Designing a minibinder against an acyl carrier protein

The target is an acyl carrier protein from Actinomycetes.

Target sequence: MSLRADLYADITGFLTAKCDADPDELSAESDLYNDIGIDSLDLVAMAQTLQGAYGISMDDERIGSLRTVGDVLEFAVSKVETTATV

Starting binder sequence: PRPLPEMAALAPADQMTDGDLEDIVKFILAAAPMGNAANALSGFEILKLGIQESGGKSKQVAINIAEREEREAKSDKERRLAQKLIALVEPI

The two are predicted to dock like this:
Amino acid sequence: MSLRADLYADITGFLTAKCDADPDELSAESDLYNDIGIDSLDLVAMAQTLQGAYGISMDDERIGSLRTVGDVLEFAVSKVETTATV
Amino acid sequence: PRPLPEMAALAPADQMTDGDLEDIVKFILAAAPMGNAANALSGFEILKLGIQESGGKSKQVAINIAEREEREAKSDKERRLAQKLIALVEPI
Repeated sequence: MSLRADLYADITGFLTAKCDADPDELSAESDLYNDIGIDSLDLVAMAQTLQGAYGISMDDERIGSLRTVGDVLEFAVSKVETTATV
Repeated sequence: PRPLPEMAALAPADQMTDGDLEDIVKFILAAAPMGNAANALSGFEILKLGIQESGGKSKQVAINIAEREEREAKSDKERRLAQKLIALVEPI
């Protein structure tokens, strides 16, 4: 299974398990705040999960510009790939 | 505000006072309802590092501060945010 597929499953799994997102309505285009209705501490909690699972840091001011599930996915992929280069 | 990158927080984190912990907990709880995820995450990472560097003493101080914010919350939204922060701190 690819890194993107693994991360997408973890992101959507967090949203459905912890943020009450409807798994039948989730997609990469889902807006975190307007469609799903998370708050910034939900995003912090998701970041903590991903940081632990992948050994990455998501502490980056660009996290404030992430709007959709796909935005989080590509951001996390980038962090994994950047961390792996060393 | 964005503090220095995570590497720069290492030295100040081992010297956080109870007042510093109060400031950072309040910073996180102020950023969250404004939708400022970058500040909320950055603030939490600073708090987490401070707790990790001090052992367990700062953890209990941070929890006590967040519990006070929960008790003094003027809305359900503020109260739930304080509860979420407590839940984030407890497993550290």

All structures and changes in binding described here are computed predictions, not measurements.

Q: What do the binder replacements E6D, I28T and K84R do to the starting design?

A: They are predicted to impair binding severely, so the start remains the parent sequence, the one being built on. In helix 5, K84 forms salt bridges with target D39 and D42 and rests against target L41. Arginine keeps only the D42 bridge, suggesting that charge alone is not enough. Position 6 makes no steady contact and position 28 only grazes the target, though either could share the blame.

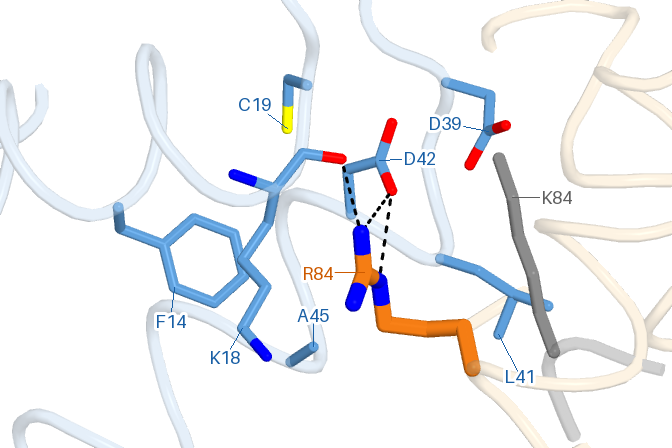
K84R near target D39, L41 and D42, with the old side chain gray, the new one orange and target residues blue. Dashes in these pictures mark polar contacts in a single prediction; some don't hold up in repeat predictions, and the text doesn't count them.

Q: How do N36D, in a loop, and E45K, in helix 3, fare?

A: The pair is expected to hurt binding and is dropped. E45 hydrogen-bonds to target Q48 and Q51. Lysine, which cannot accept hydrogen bonds, loses these while still touching target D59. That loss may outweigh the backbone hydrogen bond D36 gains with target S40.

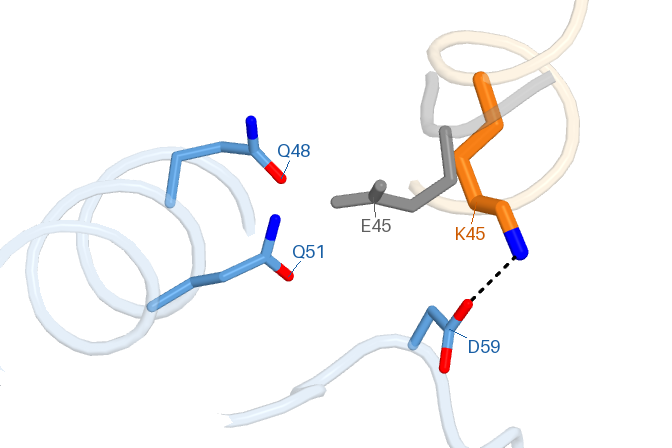
E45K beside target Q48, Q51 and D59.

Q: What about L41F, S42Q and K84Q?

A: This candidate is computed to be unfavorable and is set aside. In helix 3, F41 keeps leucine's contacts and adds target Q51, while Q42 only skims the surface. Neutral Q84 trades the salt bridges to target D39 and D42 for a hydrogen bond to D42, a plausible cost at an acidic patch.

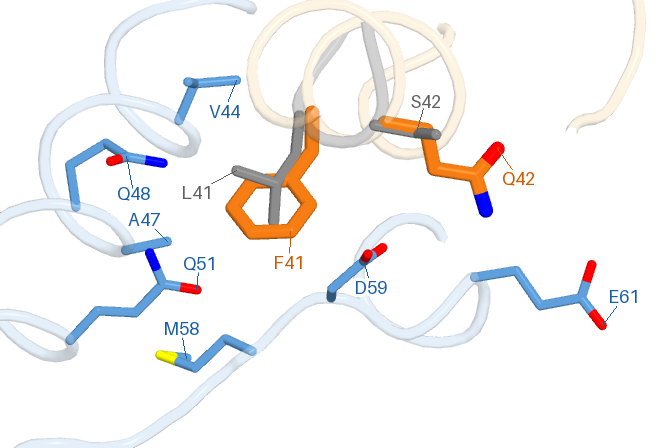
L41F and S42Q near target V44, Q51, M58, D59 and E61.

Q: What happens with P12K, L41Q and A66V?

A: They are predicted to improve binding, and all join the parent sequence. The binder's L41 lay against target V44, A47, M58, D59 and I63. Glutamine keeps D59 and I63 and hydrogen-bonds to target Q51, so an amide may suit this partly polar site. Positions 12 and 66 have no steady target contact, but their contribution cannot be separated out.

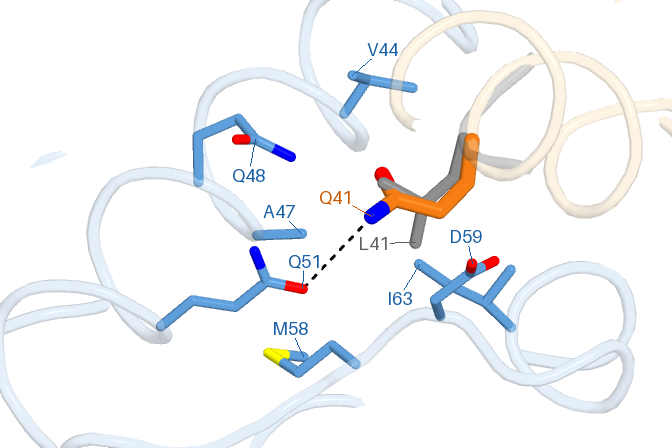
L41Q among target V44, Q51, D59 and I63.

Q: What does E45R do alone?

A: It is expected to hurt binding and is not kept. Arginine gains a salt bridge with target D59 but gives up glutamate's hydrogen bonds to target Q48 and Q51. The bonds from binder Q41 to target Q51 and binder S42 to target D59 also vanish. This polar network appears to be worth more than the new charge pair.

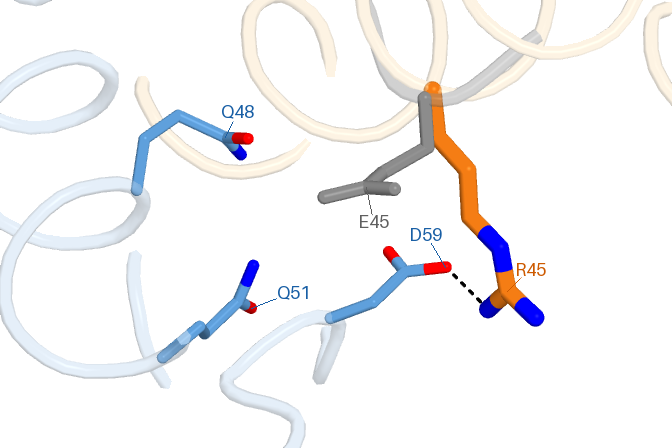
E45R with target Q48, Q51 and D59.

Q: How do A37R and Q41Y, both in helix 3, compare with the parent sequence?

A: They are computed to be unfavorable, and neither is retained. A37 touched target I63, whereas arginine reaches target Y33, L43 and G64. Y41 keeps the bond to target Q51 and adds others to the backbone of M58 and D59. However, binder A38, S42 and E45 all lose contacts, so the larger side chains may unseat the helix.

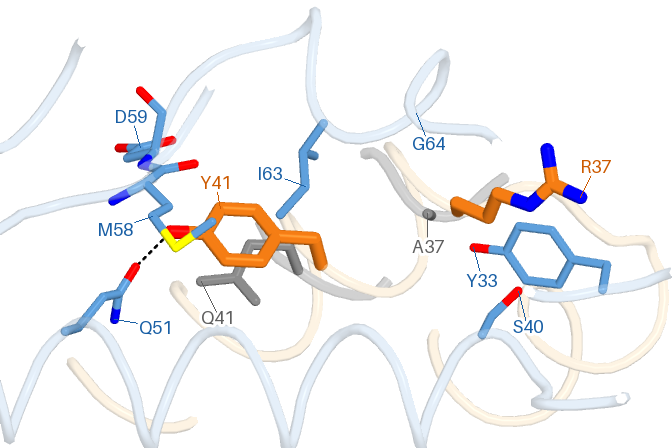
Q41Y and A37R near target Y33, Q51, M58, D59 and G64.

Q: What comes of Q41W with E45Q?

A: Predicted binding is about unchanged, and the parent sequence stays. Tryptophan spreads over target V44, A47, Q48 and M58 and hydrogen-bonds to D59 instead of Q51. Q45 holds only target Q48, and binder S42 and K48 lose their hydrogen bonds. Wider packing may roughly offset the polar losses.

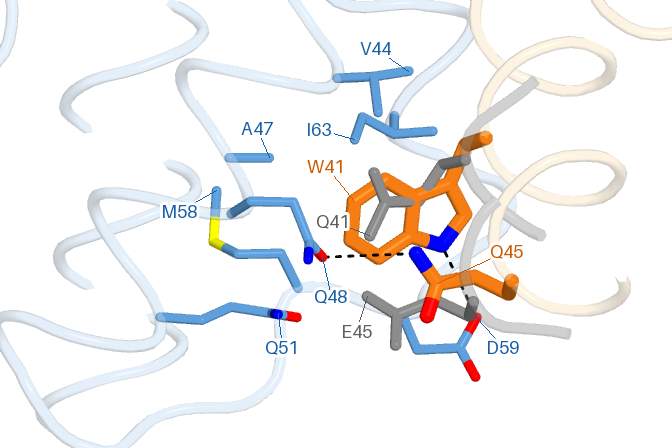
Q41W and E45Q beside target V44, Q48, Q51 and D59.

Q: What do L29K, M34R and L88A do?

A: They are predicted to impair binding greatly and are discarded. The binder can no longer be placed reliably, so its new contacts are unknown. Previously, L88 in helix 5 covered target V44 and A45, while in helix 2, M34 met target Y33 and L29 brushed target L41. Removing so much hydrophobic surface could undermine the interface or the binder's fold.

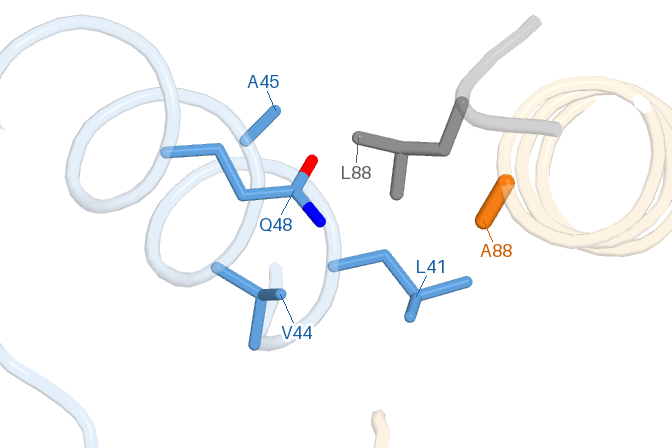
L88A near target L41, V44, A45 and Q48.

Q: And A32K with K84N?

A: This candidate is computed to be strongly unfavorable and is rejected, again without a trustworthy bound structure. In the parent sequence, A32 in helix 2 bonds through its backbone to target S40 and touches target L41, which may leave little room for lysine. Short, neutral asparagine cannot reproduce K84's salt bridges. Either replacement could be responsible.

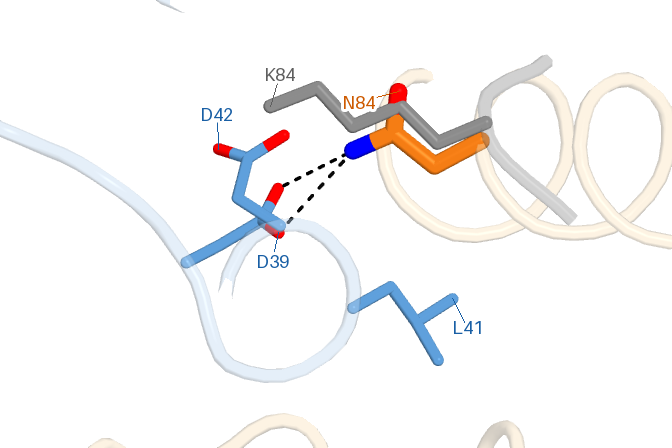
K84N beside target D39, L41 and D42.

Q: What is the effect of A8E and A38D?

A: They are expected to hurt binding and are left behind. Position 8, in helix 1, stays off the interface. In helix 3, A38 rested on target E61, while aspartate forms a salt bridge with target R62 and bonds to the backbone of I63 and G64. The price, perhaps too high, is the loss of hydrogen bonds from binder Q41, S42 and E45 to target Q51 and D59.

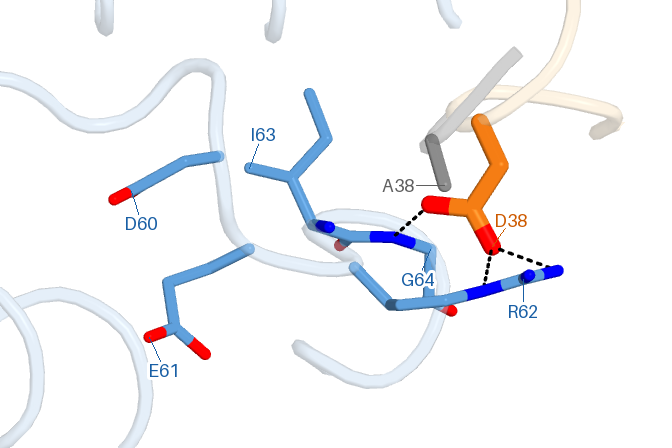
A38D near target E61, R62, I63 and G64.

Q: How does N36D fare alongside P91N?

A: The pair is computed to be favorable, and both enter the parent sequence. Loop residue 36 only grazes target S40 before and after, and residue 91 in helix 5 has no steady contact, so the contacts do not explain the gain. The result does point to E45K as the likelier problem in the earlier N36D candidate.

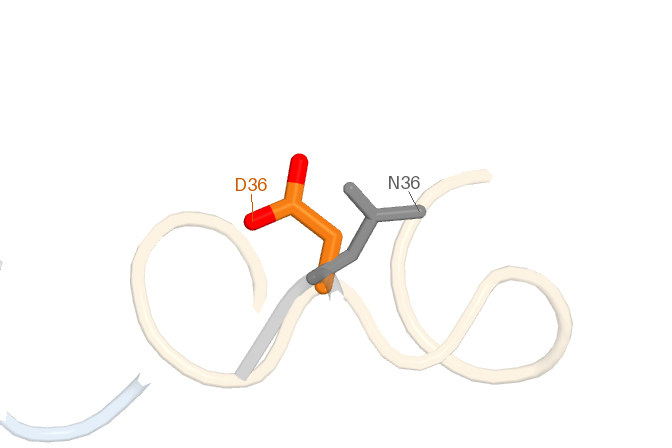
N36D, with no target residue close enough to draw.

Q: What about A37N and F44Y, in helix 3?

A: They are predicted to impair binding and are dropped. Where A37 made only glancing contacts, asparagine hydrogen-bonds to target Y33 and S40. Y44 lies against target V44 and Q48, just as phenylalanine did. The contacts show no obvious loss, though pulling new polar groups out of water may carry a cost.

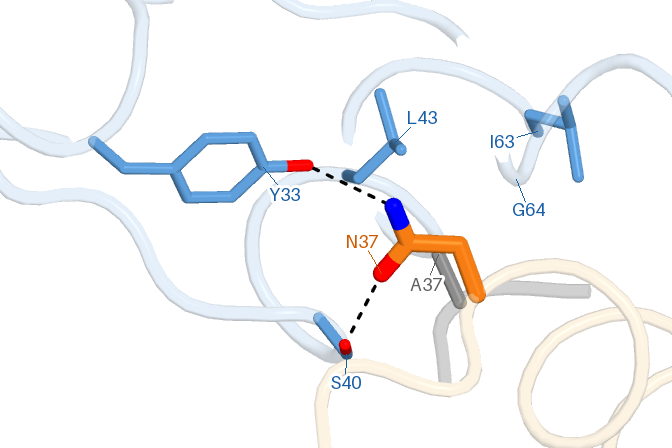
A37N among target Y33, S40 and L43.

Q: What does Q41W do by itself?

A: It is expected to hurt binding, so glutamine stays. In this parent sequence, Q41 simply touches target I63. Tryptophan adds target V44, A47, Q48, M58 and D59, but binder E45 loses its bond to target Q51 and its contact with D59. The bulky ring may gain its surface at a neighbor's expense.

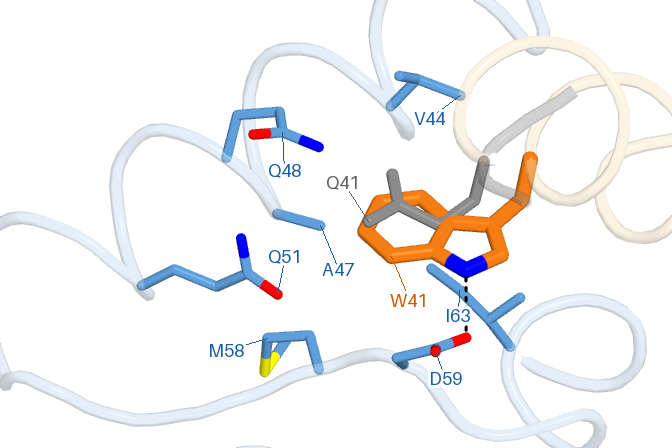
Q41W near target V44, A47, M58, D59 and I63.

Q: How do G35Y, K48Y and L85V perform?

A: The set is computed to be highly unfavorable and is not adopted. Loop residue 35 goes from brushing target S40 to leaning on target Y33, and residue 85 in helix 5 meets target L41 more fully. In helix 3, however, Y48 loses lysine's hydrogen bond to target Q48. That loss may matter, as may the loop's loss of a flexible glycine.

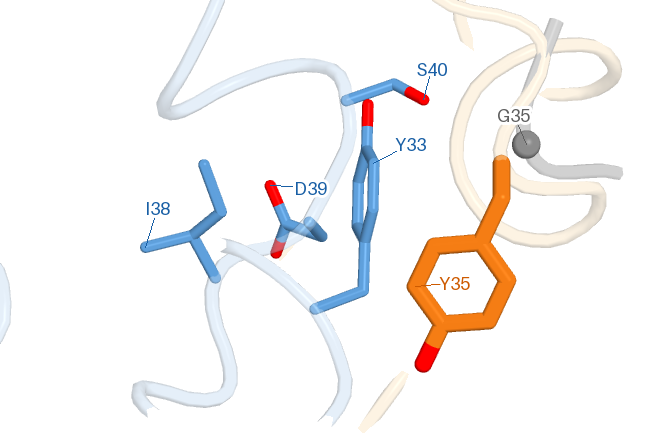
G35Y beside target Y33, I38, D39 and S40.

Q: What follows from F44L and L81R?

A: They are predicted to impair binding sharply, and the parent sequence stands. Leucine scarcely reaches target V44 and Q48, which the F44 ring covered. In helix 5, R81 swaps packing against target D39 and L41 for a salt bridge to D39, while binder K84 loses its own bridge there. The candidate seems to surrender packing merely to relocate a charge pair.

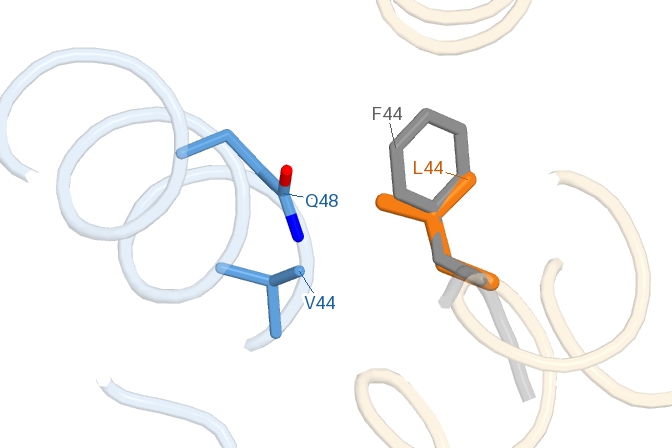
F44L with target V44 and Q48.

Q: What about S42Y with L81I?

A: These are expected to hurt binding and are not carried forward. Tyrosine loses serine's hydrogen bond to target D59. Isoleucine keeps target L41 but lets go of D39, and binder L88 shifts from target V44 to target L41. Side-chain shape may matter at both sites.

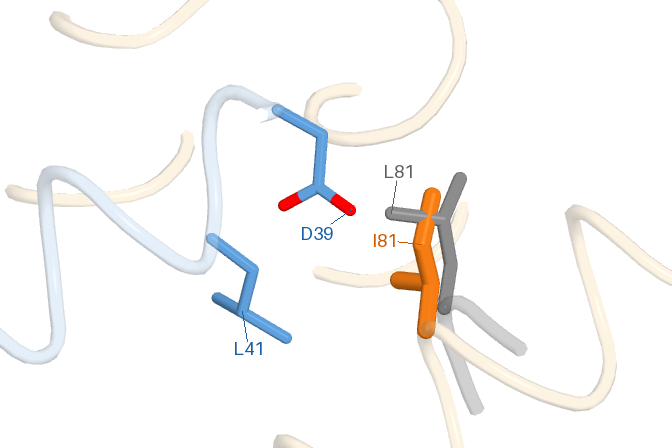
L81I next to target D39 and L41.

Q: What does P33L, in helix 2, do?

A: It is predicted to improve binding and joins the parent sequence. Neither proline nor leucine makes steady contact with the target, so the benefit is presumably indirect. Proline restricts the backbone, and replacing it may let the stretch around binder A32 settle better.

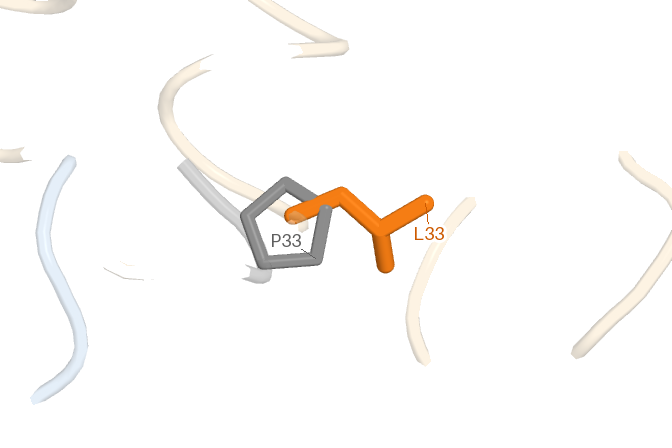
P33L, with no target residue near enough to show.

Q: How does Q41W fare with N91A?

A: The pair is computed to be very unfavorable and is discarded. Tryptophan again packs broadly, but glutamine's hydrogen bond to target Q51 disappears, along with those from binder E45 to target Q51 and binder S42 to target D59. Residue 91 has no steady contact either way, so its part is unclear.

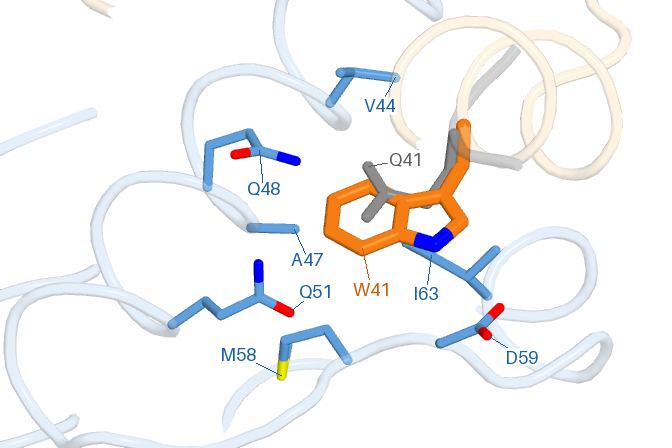
Q41W among target V44, Q48, Q51, D59 and I63.

The best design carries P12K, P33L, N36D, L41Q, A66V and P91N, and is predicted to bind far better than the start.

Final sequence: PRPLPEMAALAKADQMTDGDLEDIVKFILAAALMGDAANAQSGFEILKLGIQESGGKSKQVAINIVEREEREAKSDKERRLAQKLIALVENI

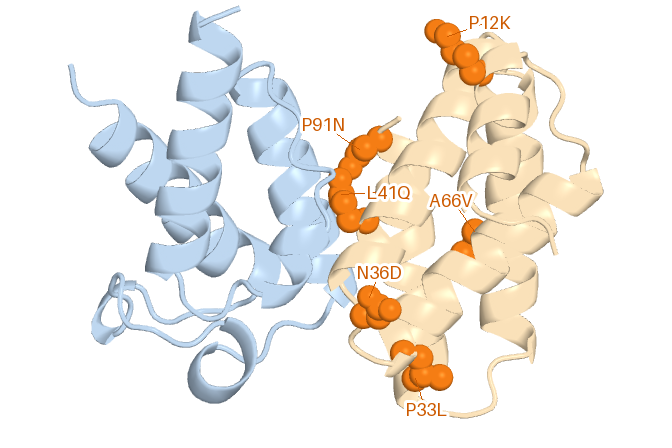
The final complex, with the target pale blue, the binder pale orange and side chains that differ from the start as orange spheres.

The predictions favor an interface carried mainly by binder helices 3 and 5. Lysine at 84 pairs with target D39 and D42. Hydrophobic binder residues cover the surface alongside: A32 and L81 on target L41, L88 on target V44 and A45, and aromatic F44 on target V44 and Q48. Binder Q41, S42, E45 and K48 supply polar side chains that hydrogen-bond with target Q48, Q51 and D59. Small residues are favored at binder positions 35, 37 and 38, and leucine over proline at 33.

Most of these preferences are inferred from combined replacements. The clearest things to avoid, each tested alone, are arginine at 45 and tryptophan at 41 beside E45. More broadly, the predictions disfavor adding bulk or a salt bridge where doing so costs the hydrogen bonds and packing already in place.